# Reading a Binder Interface on a DUF3757 Domain

## The surface being covered

The binder covers a strand-rich face of the target, a DUF3757 domain-containing protein from Xanthomonas. Across the middle run V52, L93 and V96, with S50 and R71 among them. One side carries acidic E13 and E35 next to P33 and P34. D90 adds another negative charge elsewhere, and a loop containing G64, G66 and L67 exposes its backbone. The binder is a small protein of four helices.

Every structure and outcome below is computed, by comparing how a structure prediction model rates each interface; none is measured. Whether any design really binds is unknown.

Target sequence: MHSVRIAKSKSVEGDTYTTSPTSNGNPWIGVNPPEANDVEPRDLNFTSVSIVNDQHLIACDYAGPGLSGLRMSLKLKKTAQPVGASWVQDPNLSNVLTCTDKDRKRCAFKL

Starting binder sequence: MVEEARAEARRGERREYYRALAELETPEAQRRVARRVAFEHPDGFFYNALLFVKDLKTEEGFEEAKRKAREFAERL

The starting binder is the first reference. Each variant is built on the current reference and replaces it only if predicted to bind better. Try to answer each question before reading on.

## The acidic edge and the central strands

Is this binder improved by R14Y together with R36N?

Prediction: It appears not; binding worsens. On helix 1, binder R14 lies against target P33 and E35 and forms a salt bridge with E35; Y14 keeps only P33. On helix 2, R36 rests on target L93, which N36 hardly reaches. Binder Y18 also loses its hydrogen bond to E35. Losing a positive charge beside acidic E35 probably hurts, but the two substitutions are not separated. The reference stays.

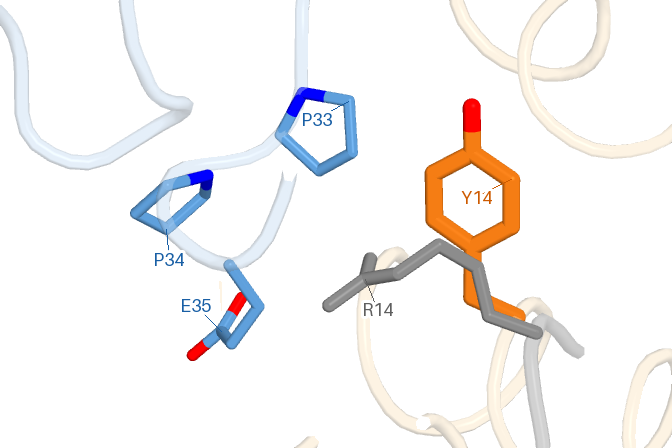
R14Y near target P33, P34 and E35, with the old side chain gray, the new one orange and the target's residues blue. Each close-up shows one of several predicted models, with close polar atoms joined by dashes; the text counts only contacts that most of the models share.

Might the variant with R14K and L51V be expected to bind the target more poorly?

Prediction: Yes, much poorer binding is expected. In the reference, L51 on helix 3 nestles against target L67, S68 and G69, while R14 holds E35. For the variant, the model finds no arrangement it can trust, so there are no new contacts to compare. Valine is smaller than leucine and may fill that patch less well, but R14K could equally be involved. The reference stays.

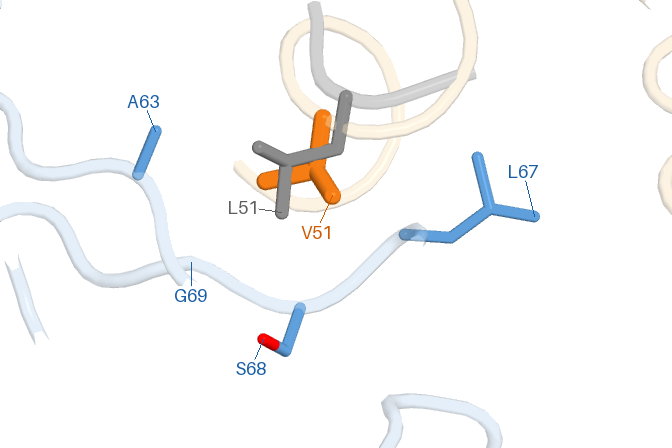
L51V near target A63, L67, S68 and G69.

Does combining R6I with F39K leave binding unchanged?

Prediction: No, binding goes down, and by a wide margin. R6 on helix 1 forms a salt bridge with target E13. F39 on helix 2 sits among target S50, V52, R71, L93 and V96. Again the variant yields no dependable placement. A charged lysine is probably a poor guest in F39's largely nonpolar surroundings, though R6I also removes a charge that suited E13. The reference stays.

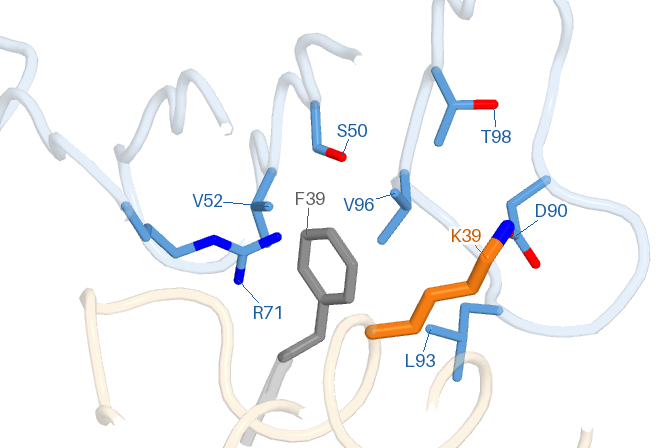
F39K near target S50, V52, R71, D90, L93, V96 and T98.

## Around V31

What consequence does E40Y with F45M have for the binding of the binder to the target?

Prediction: Binding becomes weaker. E40 on helix 2 only grazes target Q55, and Y40 makes no lasting contact. F45, at the start of helix 3, rests on target V31; M45 reaches V31, E13 and P33. Elsewhere, binder R36 loses L93. M45 gains neighbors, so the contacts do not readily explain the decline. The reference stays.

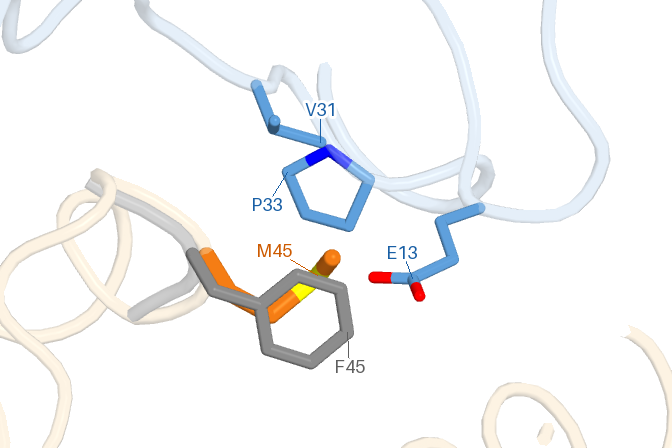
F45M near target E13, V31 and P33.

Would Q30M, F45P and D55L together make the binder better?

Prediction: Probably, yes. Position 30 on helix 2 touches nothing on the target before or after. P45 meets target V31 and P33, where F45 met only V31. On helix 3, D55 has no contact, but L55 lies against target L67. New salt bridges also join binder R14 to E13 and binder D43 to K75. Nonpolar leucine likely suits L67 better than charged aspartate, though credit cannot be divided among the three. The new reference carries M30, P45 and L55.

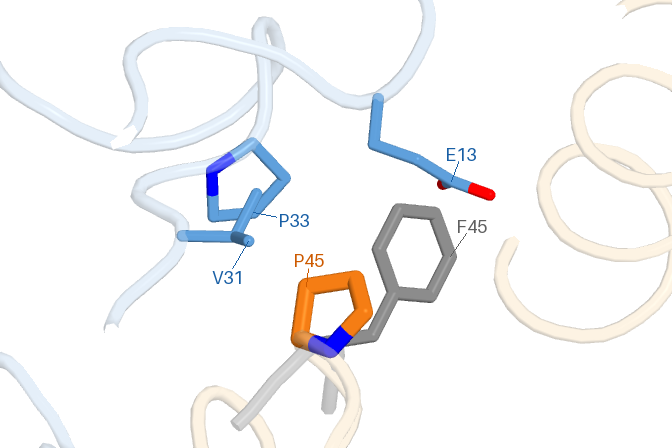
F45P near target E13, V31 and P33.

## P33 and the glycine-containing loop

Is this binder improved by N48D together with L76F?

Prediction: It appears not; binding worsens sharply. N48 on helix 3 rests against target P33, and D48 loses that contact. L76, at the binder's tail, touches target E35, but F76 does not. The salt bridges from binder R14 to E13 and from binder D43 to K75 also vanish. A new negative charge in the neighborhood of acidic E35 may be unwelcome, although L76F is present too. The reference stays.

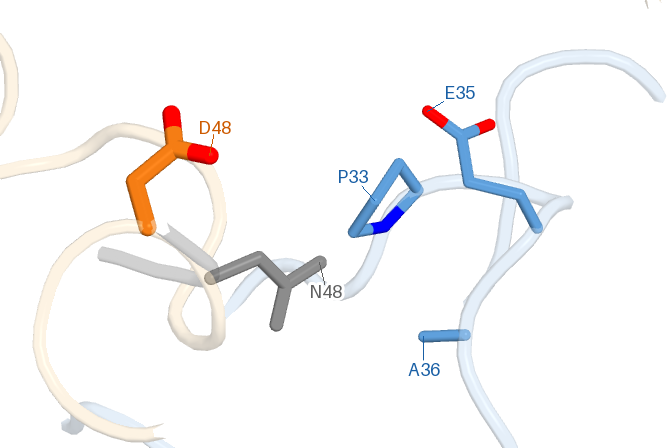
N48D near target P33, E35 and A36.

Might the variant with D43F, K54I and L76R be expected to bind the target more poorly?

Prediction: Yes, much poorer binding is expected. D43, in the loop before helix 3, touches target L57 and pairs with K75; F43 does neither. The side chain of K54 hydrogen-bonds to the backbone of target G64, G66 and S68, whereas I54 at most brushes S68. R76 loses L76's contact with E35. Isoleucine's side chain cannot hydrogen-bond, a likely handicap here, but the whole binder moves and no single cause can be isolated. The reference stays.

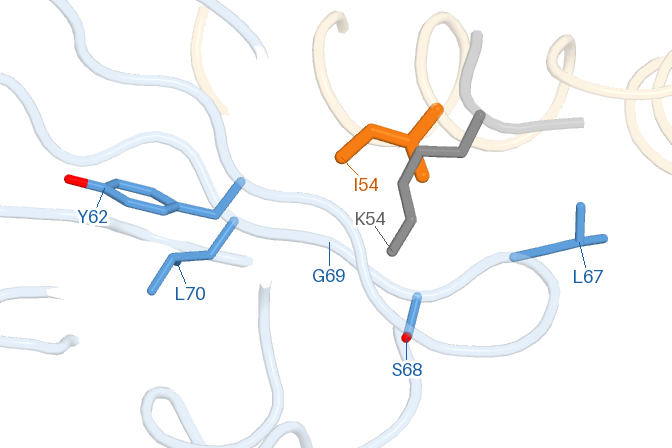
K54I near target Y62, L67, S68, G69 and L70, with the old binder laid onto the new pose.

## The pocket around F39

Does the combination of F39Y, D43M and L76R leave binding unchanged?

Prediction: No, binding goes down. Y39 keeps all of F39's neighbors and adds hydrogen bonds to target S50 and R71. M43 touches target I29, L57 and S73 but gives up the salt bridge with K75, and R76 loses E35. Binder R14 also releases E13. Lost charge pairing may outweigh the added contacts, though the effect of F39Y alone remains unknown. The reference stays.

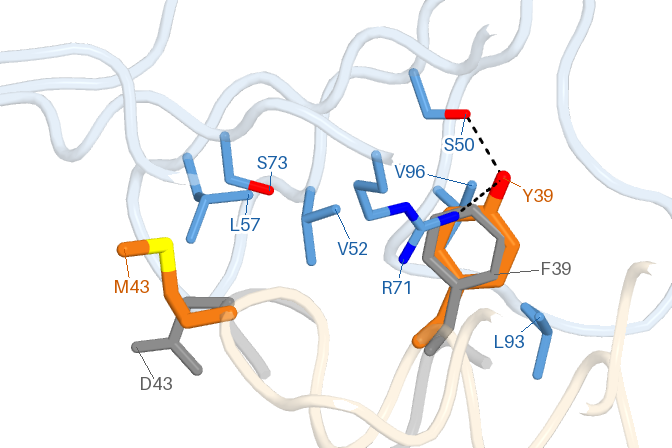
F39Y and D43M near target S50, V52, L57, R71, S73, L93 and V96.

What consequence does F39K with N48D have for the binding of the binder to the target?

Prediction: Binding becomes much weaker. K39 turns to target D90, forming a salt bridge, and still touches L93, but it abandons S50, V52, R71 and V96. Binder R35 loses its own salt bridge with D90. D48 again lacks N48's contact with target P33. Trading an aromatic ring for a charged chain probably leaves the nonpolar pocket poorly filled, but N48D may contribute. The reference stays.

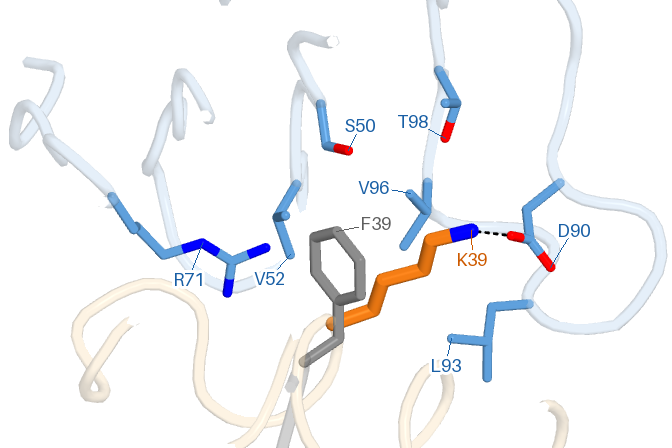
F39K near target S50, V52, R71, D90, L93, V96 and T98.

Would A38N and F39W together make the binder better?

Prediction: Probably not; it looks much worse. A38 on helix 2 hydrogen-bonds to target R71 through its backbone; N38 does so through its side chain. W39 keeps every neighbor of F39 and adds target A59. Meanwhile, binder R35 loses both D90 and T98. Tryptophan is bulkier than phenylalanine and may disturb its surroundings, but A38N could be responsible instead. The reference stays.

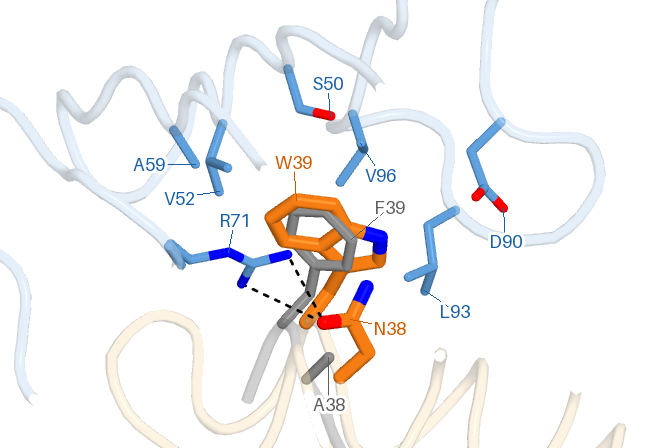
F39W and A38N near target S50, V52, A59, R71, D90, L93 and V96.

## The loop leading into helix 3

Is this binder improved by A7E, D43A and P45R?

Prediction: It appears not; binding worsens. A7 on helix 1 touches target V12, while E7 sits close to E13, which has the same charge. A43 loses both L57 and the salt bridge with K75. R45 merely skims target V31 and P33, where P45 rested firmly. Repulsion between E7 and E13 is a plausible contributor, but all three substitutions arrive together. The reference stays.

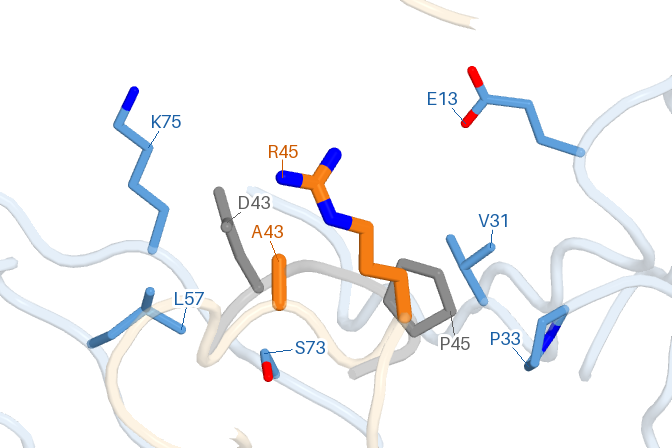
D43A and P45R near target E13, V31, P33, L57, S73 and K75.

Might the variant with D43Y and K54I be expected to bind the target more poorly?

Prediction: Yes, much poorer binding is expected. Y43 keeps neither D43's contact with target L57 nor its salt bridge with K75. I54 loses every hydrogen bond that K54 makes to the backbone of G64, G66 and S68. The binder settles in a different position, where N48 touches R71. Replacing two charged side chains with ones that cannot form the same pairings probably hurts, but their effects are not separated. The reference stays.

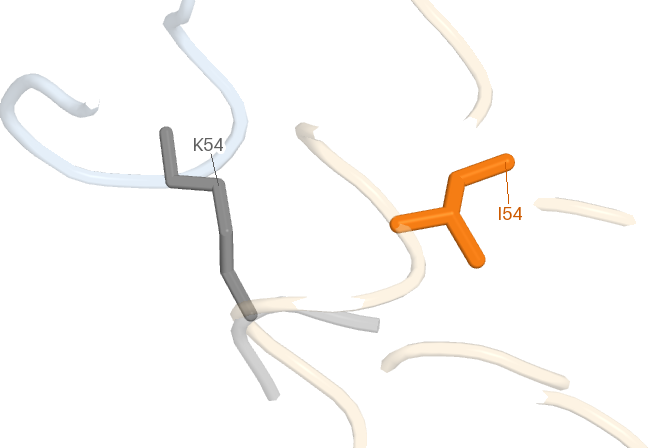
K54I with the old binder laid onto the new pose, where no target residue is close enough to be drawn.

## Y47 and its surroundings

Does the combination of E4M, R35K and Y47N leave binding unchanged?

Prediction: No, binding goes down. Position 4 on helix 1 only skims target V12 either way. K35 keeps the salt bridge with D90 but loses R35's hydrogen bond to T98. On helix 3, the Y47 side chain hydrogen-bonds to the backbone of target G69; N47 bonds to the backbone of V31 and R71 instead. Asparagine offers less surface than tyrosine, a possible factor among three substitutions. The reference stays.

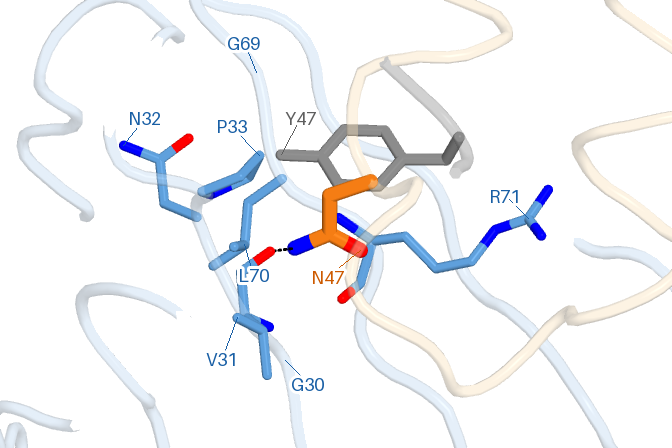
Y47N near target G30, V31, N32, P33, G69, L70 and R71.

What consequence do P42N, F72L and R75F have for the binding of the binder to the target?

Prediction: Binding becomes weaker. P42, in the loop, touches target V52, Q55 and L57; N42 gains a hydrogen bond to Q55 but loses V52 and the backbone bond to R71. On helix 4, L72 keeps E35 but drops A36 and L67. F75 still touches E35 without R75's hydrogen bonds to the E35 backbone and N37. Phenylalanine's side chain cannot replace those bonds, which may matter, though the cause is shared. The reference stays.

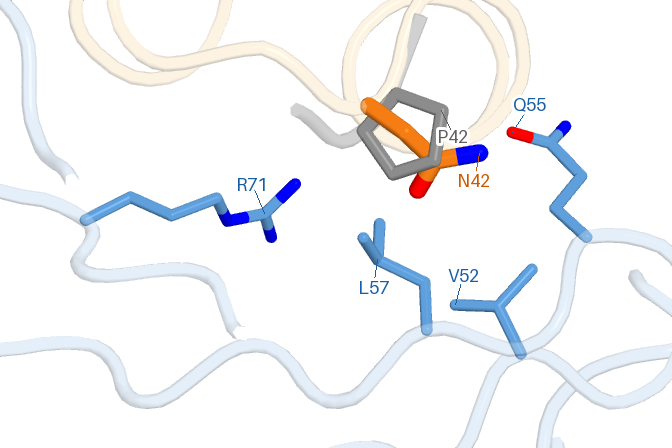
P42N near target V52, Q55, L57 and R71.

Would Y18F, D43P and Y47S together make the binder better?

Prediction: Probably not; it looks much worse. F18 still touches target E35 but loses Y18's hydrogen bond. P43 keeps L57 without the salt bridge to K75. S47 retains only R71, giving up L70 and G69. Serine is far smaller than tyrosine and probably leaves part of this surface uncovered, but the other two substitutions also remove polar contacts. The reference stays.

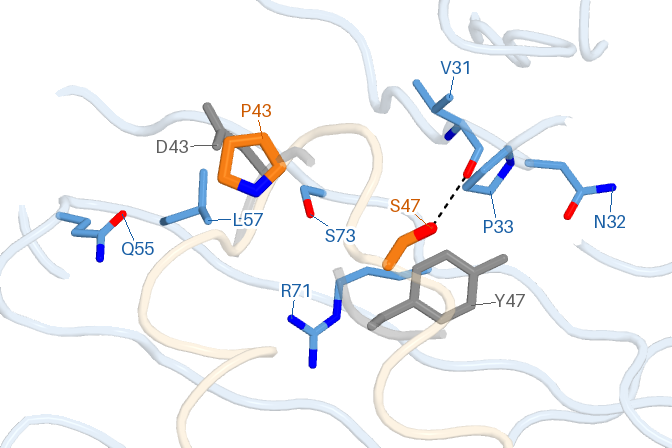
Y47S and D43P near target V31, N32, P33, Q55, L57, R71 and S73.

## The corner around E35

Is this binder improved by R14L together with P45K?

Prediction: It appears not; binding worsens. R14 forms salt bridges with target E13 and E35, while L14 scarcely meets E35. K45 passes near E13 and P33 without the close fit of P45. New backbone hydrogen bonds to Q55 and S73 appear elsewhere, yet the prediction still falls. Uncharged leucine cannot answer the acidic pair, a likely part of the loss alongside P45K. The reference stays.

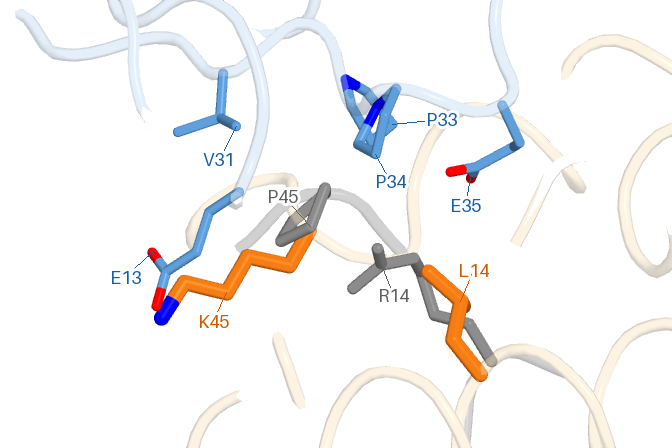
P45K and R14L near target E13, V31, P33, P34 and E35.

Might the variant with R32A and F72R be expected to bind the target more poorly?

Prediction: No; it should bind better. Position 32 on helix 2 has no target contact before or after. On helix 4, F72 touches target E35, A36 and L67, while R72 stays only with E35. Binder R14 gives up E13 but gains P33. A positive charge near acidic E35 may help, although no salt bridge is modelled there and R32A is not tested separately. The reference now carries A32 and R72 as well as M30, P45 and L55.

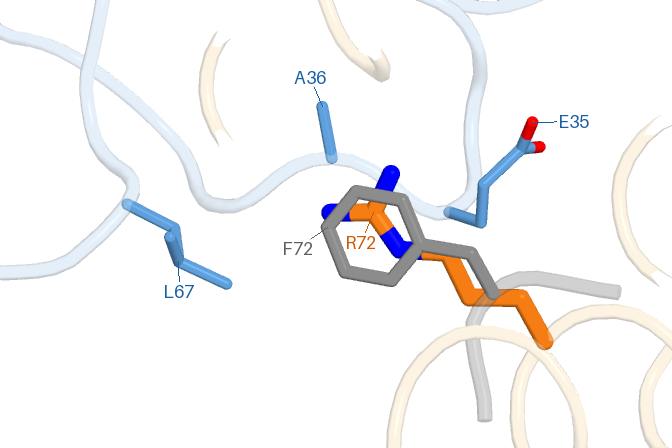
F72R near target E35, A36 and L67.

## The best design and what this target wants

The last reference is the best design overall, predicted to bind far better than the starting binder. It differs by Q30M, R32A, F45P, D55L and F72R.

Final binder sequence: MVEEARAEARRGERREYYRALAELETPEAMRAVARRVAFEHPDGPFYNALLFVKLLKTEEGFEEAKRKARERAERL

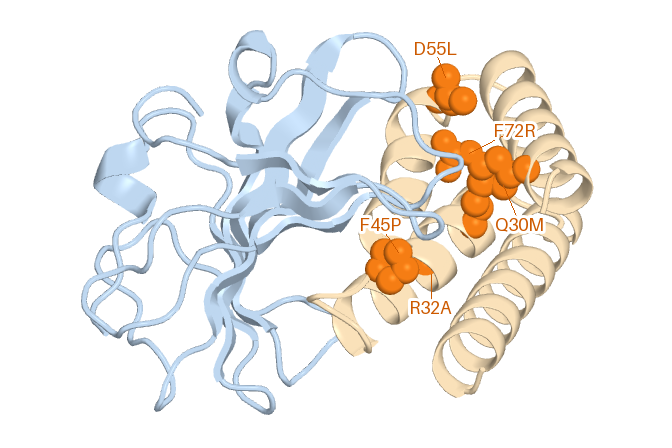
The whole final complex, with the target pale blue, the binder pale orange and the side chains that differ from the start shown as orange spheres.

The predictions favor an aromatic, nonpolar side chain at position 39, among target S50, V52, R71, L93 and V96. Phenylalanine outranks every variant carrying lysine, tyrosine or tryptophan there, though each came with other substitutions.

Near the acidic edge, they favor arginine at 14 and 72. Variants with tyrosine, lysine or leucine at 14 all fall, never in isolation. Avoid adding negative charge here: A7E and N48D appear only in weaker variants.

Along helix 3, the favored pattern is compact proline at 45, tyrosine at 47, leucine at 51 and 55, and lysine at 54, whose side chain reaches the exposed backbone of the glycine-containing loop. In the loop before it, proline at 42 and aspartate at 43 remain the safer choices.

More contacts do not guarantee a better prediction, as F45M and F39W show. Because substitutions came in groups, these are preferences to test one at a time, not settled rules.